Biochemist: The target is an MmcQ/YjbR family DNA-binding protein from Cellulosilyticum: MIPREAIKEFCLTLPGAYLDYPFDEEWQALRIRENHKSFAFIFKHQGKLYVNVKCEPLKAQFLREMYLQIIPGYHMNKKHWNSIVVDEDLSEGLLWQLIKESHELVYPKKKVKKNE

The starting binder is this nanobody: EVQLVESGGGLVQAGDSLRLSCTASGRTSSIAAAAWFRQAPGKEREFVSVIALPFSITDYADSVRGRFSISADSAKNTVYLQMNSLKPEDTAVYYCAVIVGIRRVTFQKAENYDHWGQGTQVTVSS

Modelled complex:
């Protein structure tokens, strides 16, 4: 089983990442210094460890339909957010991949000028 | 309904690379995931890698992570396993397998796969 500390440490390696506590000591928000938006939340609920991540809506639905550990985002907009149940069967590689993708979605985008 | 043909196996030396291919035919549009498993003599079949389609969500066994890479070419109905830095411990028959239809599964468990190829031998000499 992947420990909470390992998940937090991984999140903090991502560009601009910092740890915040928006509600209480249990809910860890991983945010980006550049825009102060959250790309992950780490929390326990009913004795289980969860990670909430942002995801493209169609991909989020596919993940929920194919992965046992992936459910609609707890306390989040369910169209864009999934909850990942951190159990003994959860792939570490999958978790890191989904966190990185959430970070990419939330990270500030450069403006693209197409009218040149 | 779905047929799978593996290719690309062979005899190589430690440190070499090989690329395995798995080409699907039949009702391929319903394939939700494709995976590679391997079985060495006297050992149980073990998970190697999976790609979940269409979003190309990949995963790997710890023993091959960083050395092997799975990819798919949907236009050719083909899944590839690029195997780099091969070791004698990688010697096995490699099998391609697919999951048909969207359903919640543990991808690392062979019993969840609907169709299997006949396998291709990979032998890595020291």
């Amino acid at each position: 089983m992947i420990p909470r500390e390992a998940i937090k440490e991984f999140c903090l390696t991502l560009p601009g990442a910092y740890l915040d506590y928006p509600f209480d000591e249990e809910w860890q928000a991983l945010r980006i210094r550049e825009n102060h938006k959250s790309f992950a939340f780490i929390f326990k609920h009913q004795g289980k460890l969860y990670v909430n991540v942002k995801c493209e809506p169609l991909k989020a639905q596919f993940l929920r339909e194919m992965y046992l550990q992936i459910i609609p985002g707890y306390h989040m907009n369910k169209k864009h957010w999934n909850s990942i149940v951190v159990d003994e069967d959860l792939s570490e590689g999958l978790l890191w991949q989904l966190i990185k993708e959430s970070h990419e979605l939330v990270y500030p985008k450069k403006k693209v000028k197409k009218n040149e | 309904e779905v047929q799978l043909v593996e290719s690309g196996g062979g005899l190589v030396q430690a440190g070499d690379s090989l690329r395995l291919s798995c080409t699907a035919s039949g009702r391929t549009s319903s394939i939700a995931a494709a995976a590679w498993f391997r079985q060495a003599p006297g050992k149980e079949r073990e998970f190697v890698s999976v790609i979940a389609l269409p979003f190309s969500i990949t995963d790997y066994a710890d023993s091959v992570r960083g050395r092997f890479s799975i990819s798919a070419d949907s236009a050719k109905n083909t899944v590839y396993l690029q195997m780099n830095s091969l070791k004698p411990e990688d010697t096995a028959v490699y099998y391609c397998a697919v999951i048909v239809g969207i359903r919640r599964v543990t991808f690392q468990k062979a019993e969840n796969y609907d169709h299997w190829g006949q396998g291709t031998q990979v032998t890595v000499s020291s």

With each chain numbered sequentially, how does it sit?

Structural biologist: The binder's CDR2 lays P54, F55 and I57 against a target helix around F62, while T58 and D59 hydrogen-bond to target Q97 and S91. CDR3 covers the helix's end and the following loop, where binder R104 hydrogen-bonds to the backbone. All structures and binding effects here are computed, not measured.

Biochemist: Do the binder swaps F55->Y and I102->M together weaken or strengthen binding?

Structural biologist: They weaken it, in the prediction. Y55 keeps phenylalanine's contacts with target L58, K59 and F62, and M102, in CDR3, adds F62 to E65 and M66. The contacts don't explain the loss, and the starting design remains the parent.

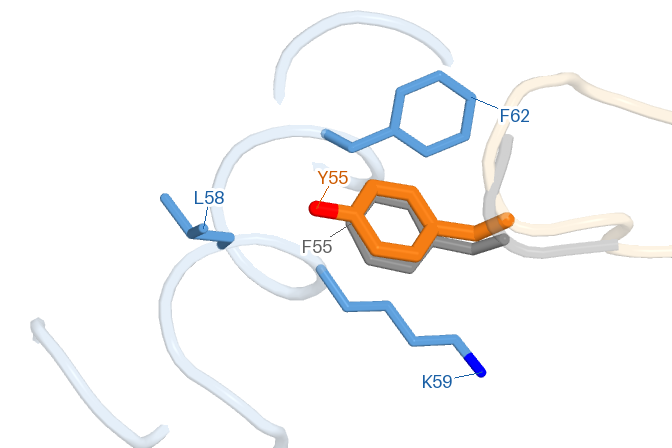
F55->Y beside target L58, K59 and F62, with the old side chain gray, the new one orange and the target's residues blue. Dashes in these pictures mark polar contacts in a single prediction; the discussion ignores those that don't recur across predictions.

Biochemist: Does D59->P make this a better binder?

Structural biologist: No, a far worse one is predicted. Aspartate hydrogen-bonds to target S91, whereas the proline version has no reliable placement. Proline lacks the carboxylate and constrains the backbone, and either could matter.

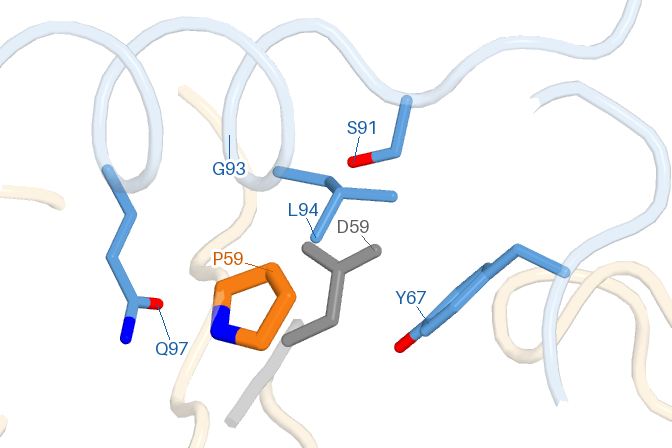
D59->P with target Y67, S91, L94 and Q97.

Biochemist: Would A52->T with F107->L be a step backward?

Structural biologist: No, a predicted step forward, and this becomes the parent. In CDR2, A52 touched target F62; threonine also reaches Y67 and hydrogen-bonds to it. In CDR3, L107 keeps target Y67 but gives up M66, which binder I99 now meets. Neither swap can take the credit alone.

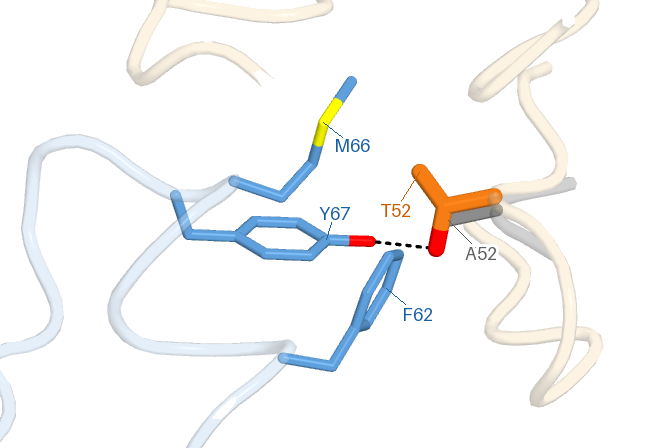
A52->T near target F62, M66 and Y67.

Biochemist: Would it bind better or worse after V105->W and Q108->N, both in CDR3?

Structural biologist: Much worse, the prediction suggests. In this parent, V105 only grazes target M66 and L68, and Q108 grazes S91. W105 makes a backbone hydrogen bond with M66, but N108 has no lasting contact, and binder T52 and I57 both lose target Y67. The bulky indole may disturb the fit, though the swaps aren't separated.

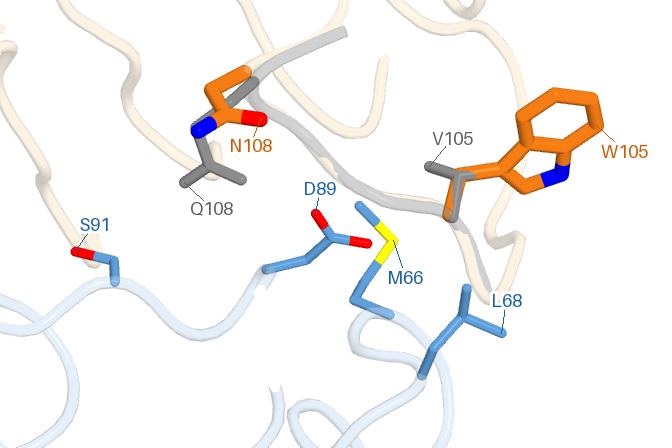
V105->W and Q108->N with target M66, L68, D89 and S91.

Biochemist: What does S56->G do to target engagement?

Structural biologist: It is predicted to weaken it greatly. Neither residue holds a contact with the target, yet binder I57 loses target Y67, I99 loses M66 and R104 loses its packing against R64. Glycine may loosen CDR2 between two residues that do the gripping.

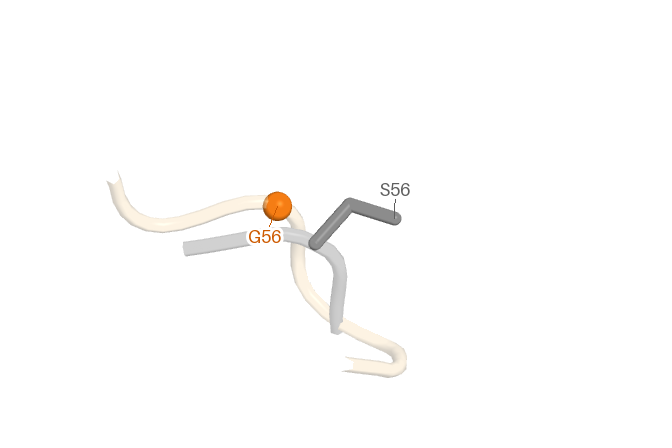
S56->G, with no target residue close enough to draw.

Biochemist: True or false: compared with the parent, F55->W changes binding very little.

Structural biologist: False; predicted binding deteriorates sharply. Phenylalanine rests against target L58, K59 and F62, but with tryptophan the placement becomes uncertain. The larger ring system may not suit that stretch of helix.

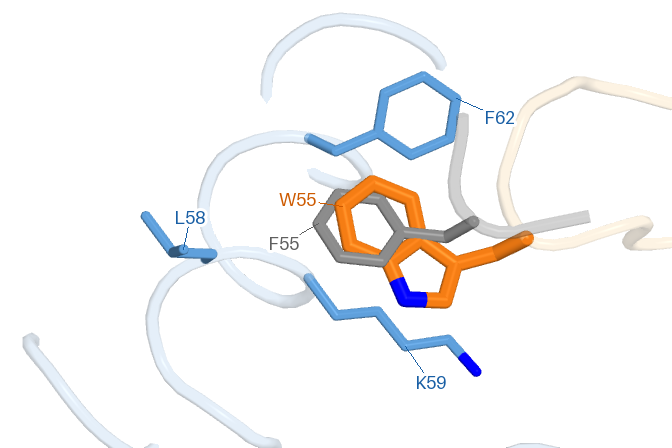
F55->W beside target L58, K59 and F62.

Biochemist: Does T106->V weaken or strengthen binding?

Structural biologist: It strengthens predicted binding and is carried forward. This CDR3 threonine only brushed target L68, while valine sits against L68 and D89. Trading a hydroxyl for a methyl plausibly suits the leucine. Binder V105 also gains a backbone hydrogen bond with L68, although R104 loses its contact with M66 and its bond to Y67's backbone.

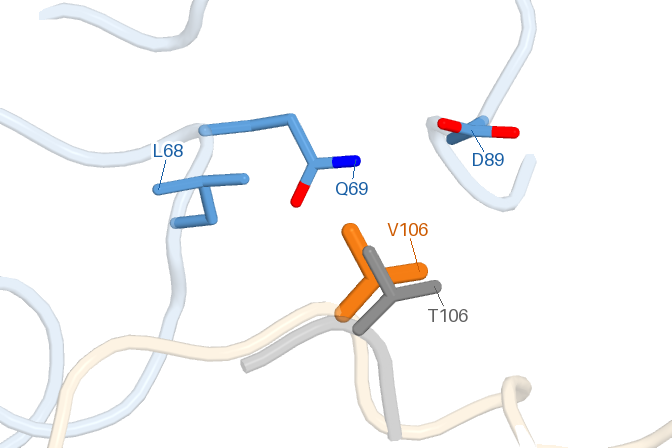
T106->V near target L68, Q69 and D89.

Biochemist: Do T52->V and I102->L make it a better binder?

Structural biologist: No, it's predicted to be no different, so the parent stays. V52 keeps target F62 but loses Y67, hydrogen bond included. L102 keeps F62 and E65 but drops M66, and binder I57 loses L63 and Y67. Those contacts seem dispensable, at least in this combination.

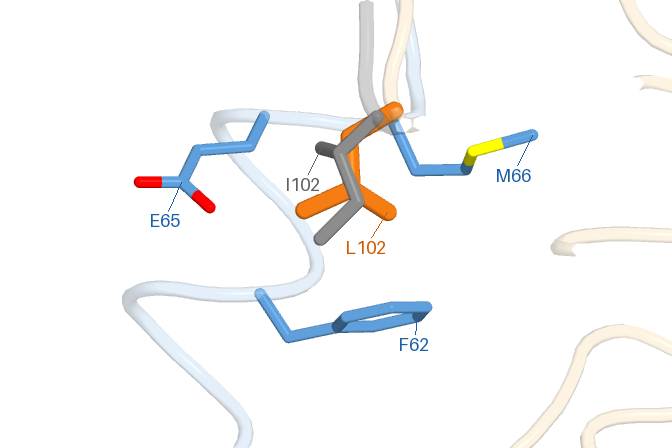
I102->L beside target F62, E65 and M66.

Biochemist: Would F55->Y with R103->K be a step backward?

Structural biologist: Yes, predicted binding worsens greatly. Y55 meets the same helix residues as phenylalanine, and in CDR3, K103 skims target E65 and M66 just as arginine does. The losses lie elsewhere: binder I57 leaves Y67, R104 loses its backbone bond with E65, and V105 its bond with L68.

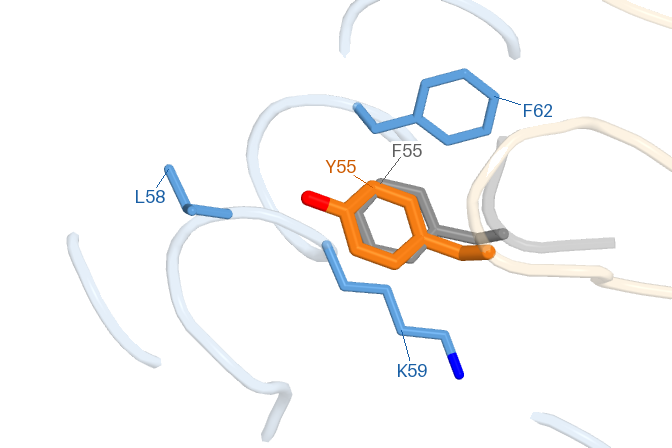
F55->Y against target L58, K59 and F62.

Biochemist: Would it bind better or worse after F55->Y alone?

Structural biologist: Far worse, by the prediction, so tyrosine is costly even by itself. It keeps target K59 and F62 but loses L58. Binder I57 loses Y67, and the hydrogen bonds from T58 to Q97 and V105 to M66 disappear. With the tryptophan result, this suggests the site prefers a compact, nonpolar ring.

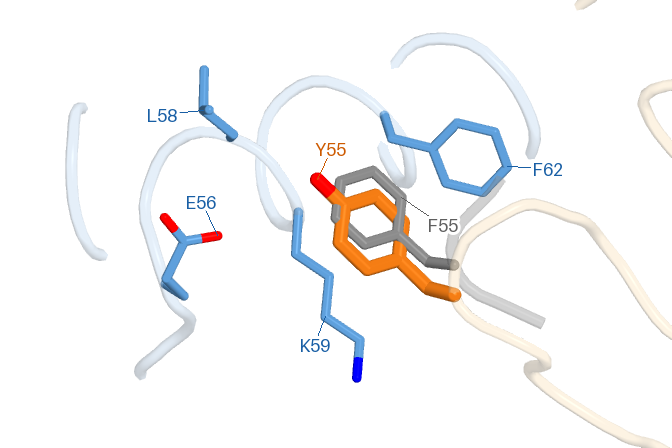
F55->Y with target E56, L58, K59 and F62.

Biochemist: What is the consequence of D59->S for engagement?

Structural biologist: Much weaker predicted engagement. Serine only grazes target S91 and L94, without aspartate's hydrogen bond. Binder T58 loses Q97, and T52's bond to Y67 and I57's contact with it go too, though R104 gains contact there. Serine may be too short to anchor this end of CDR2.

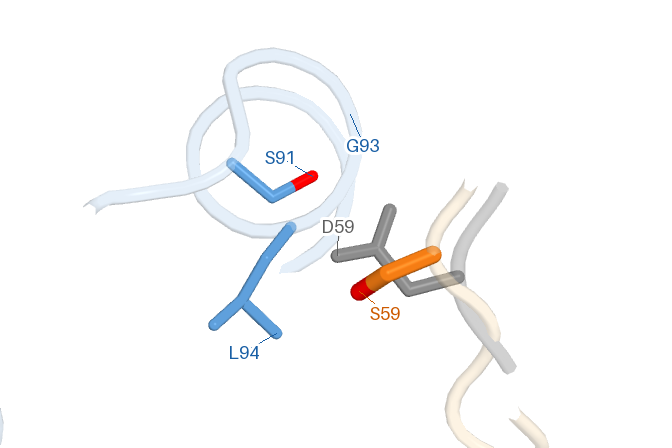
D59->S near target S91, G93 and L94.

Biochemist: True or false: D59->Y changes binding very little.

Structural biologist: False; computed binding falls steeply. The bond to target S91 gives way to a complex that can't be placed with any certainty. Since a longer hydroxyl-bearing residue fares badly too, the site probably favors aspartate's particular shape and carboxylate.

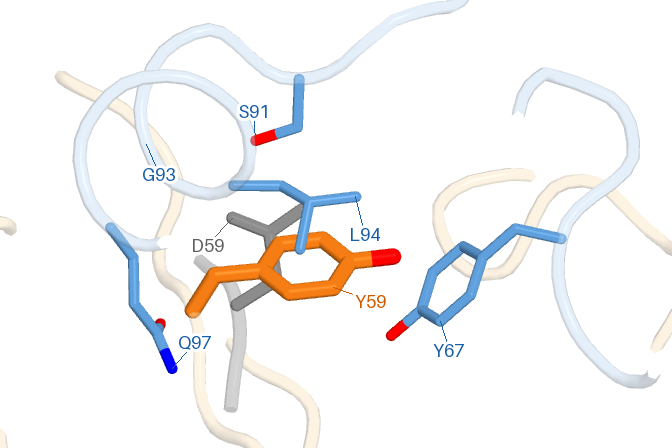
D59->Y with target Y67, S91, L94 and Q97.

Biochemist: Does V105->A weaken or strengthen binding?

Structural biologist: It strengthens it in the prediction, giving a new parent. Alanine keeps valine's backbone hydrogen bonds with target M66 and L68. Binder L107 gains M66, while T52 loses its bond to Y67 and R104 its packing against R64. Position 105 seems to work through its backbone, so a small side chain may let the loop settle, consistent with the loss in the pair containing tryptophan.

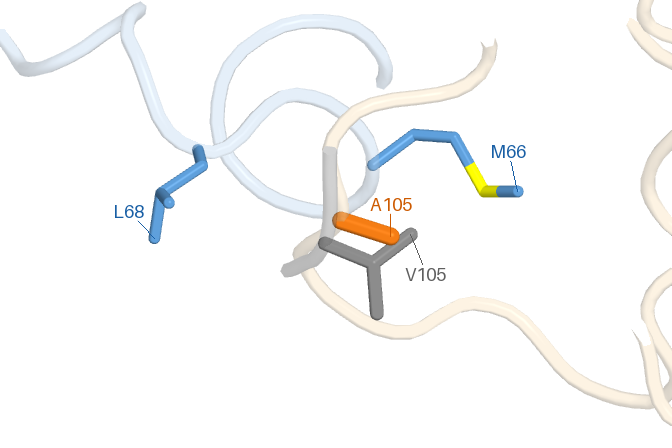
V105->A beside target M66 and L68.

Biochemist: Does D59->S make this parent a better binder?

Structural biologist: No, it's again predicted to be far worse. The hydrogen bond to target S91 dwindles to light contact with S91 and L94, binder T58 loses Q97, and I57 loses Y67. R104 gains a bond to Y67's backbone, evidently too little to compensate.

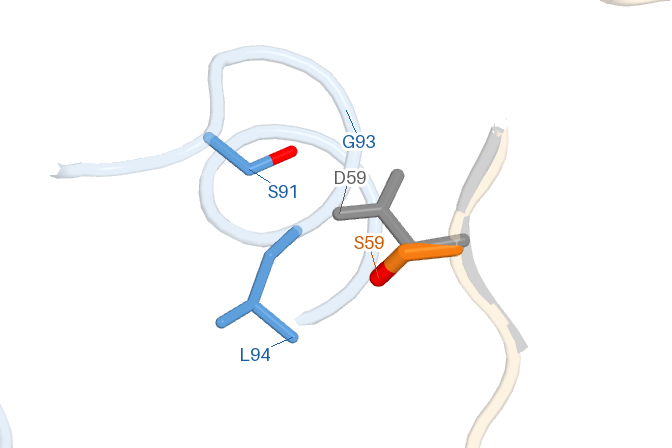
D59->S with target S91, G93 and L94.

Biochemist: Would A32->Y be a step backward?

Structural biologist: No, more like standing still in predicted binding, so the parent stays. At this CDR1 position, alanine and tyrosine both touch target M66. The ring seems to be accommodated without finding another partner.

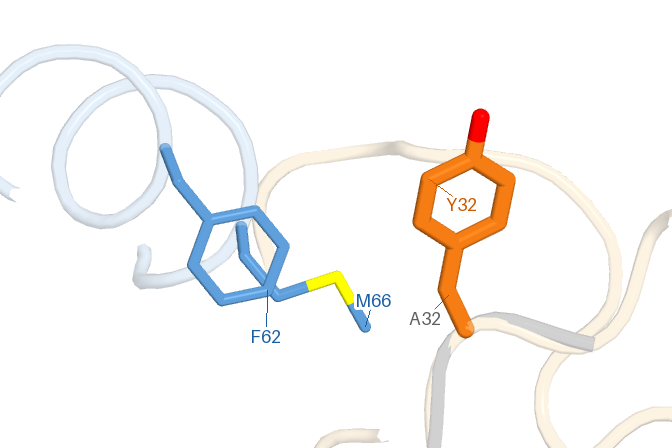
A32->Y near target F62 and M66.

Biochemist: Which design comes out best overall?

Structural biologist: The one carrying A52->T, F107->L, T106->V and V105->A. It has a confidently modelled interface and is predicted to bind far better than the start: EVQLVESGGGLVQAGDSLRLSCTASGRTSSIAAAAWFRQAPGKEREFVSVITLPFSITDYADSVRGRFSISADSAKNTVYLQMNSLKPEDTAVYYCAVIVGIRRAVLQKAENYDHWGQGTQVTVSS

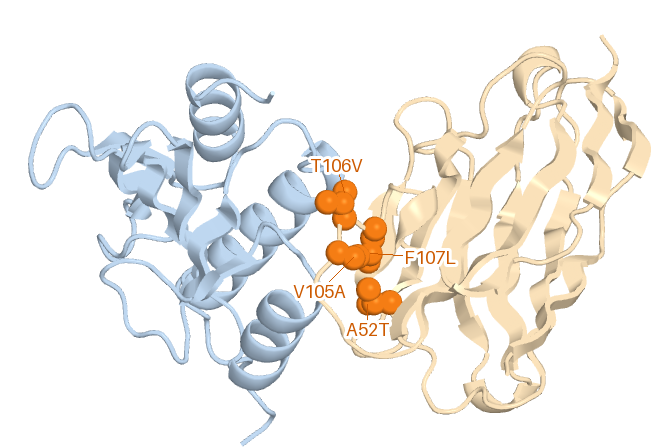
The whole final complex, with the target pale blue, the binder pale orange and the side chains that differ from the start as orange spheres.

Biochemist: So what does this target want from a binder?

Structural biologist: The predictions favor nonpolar cover over target F62, M66 and Y67, supplied by binder P54, F55, I57, I99, I102 and L107, with T52 alongside. They favor phenylalanine at 55, and aspartate at 59 to bond with target S91.

In CDR3, the favored design has R104 bonding to the target's backbone around the helix's end, a small residue at 105 pairing backbone to backbone with M66 and L68, and nonpolar valine at 106 against L68. Binder K109 forms a salt bridge with target D89, while framework D62 lies near the like-charged target E92, though no step tests either position.

The predictions argue against tyrosine or tryptophan at 55, proline, serine or tyrosine at 59, glycine at 56 and, less certainly, bulk at 105.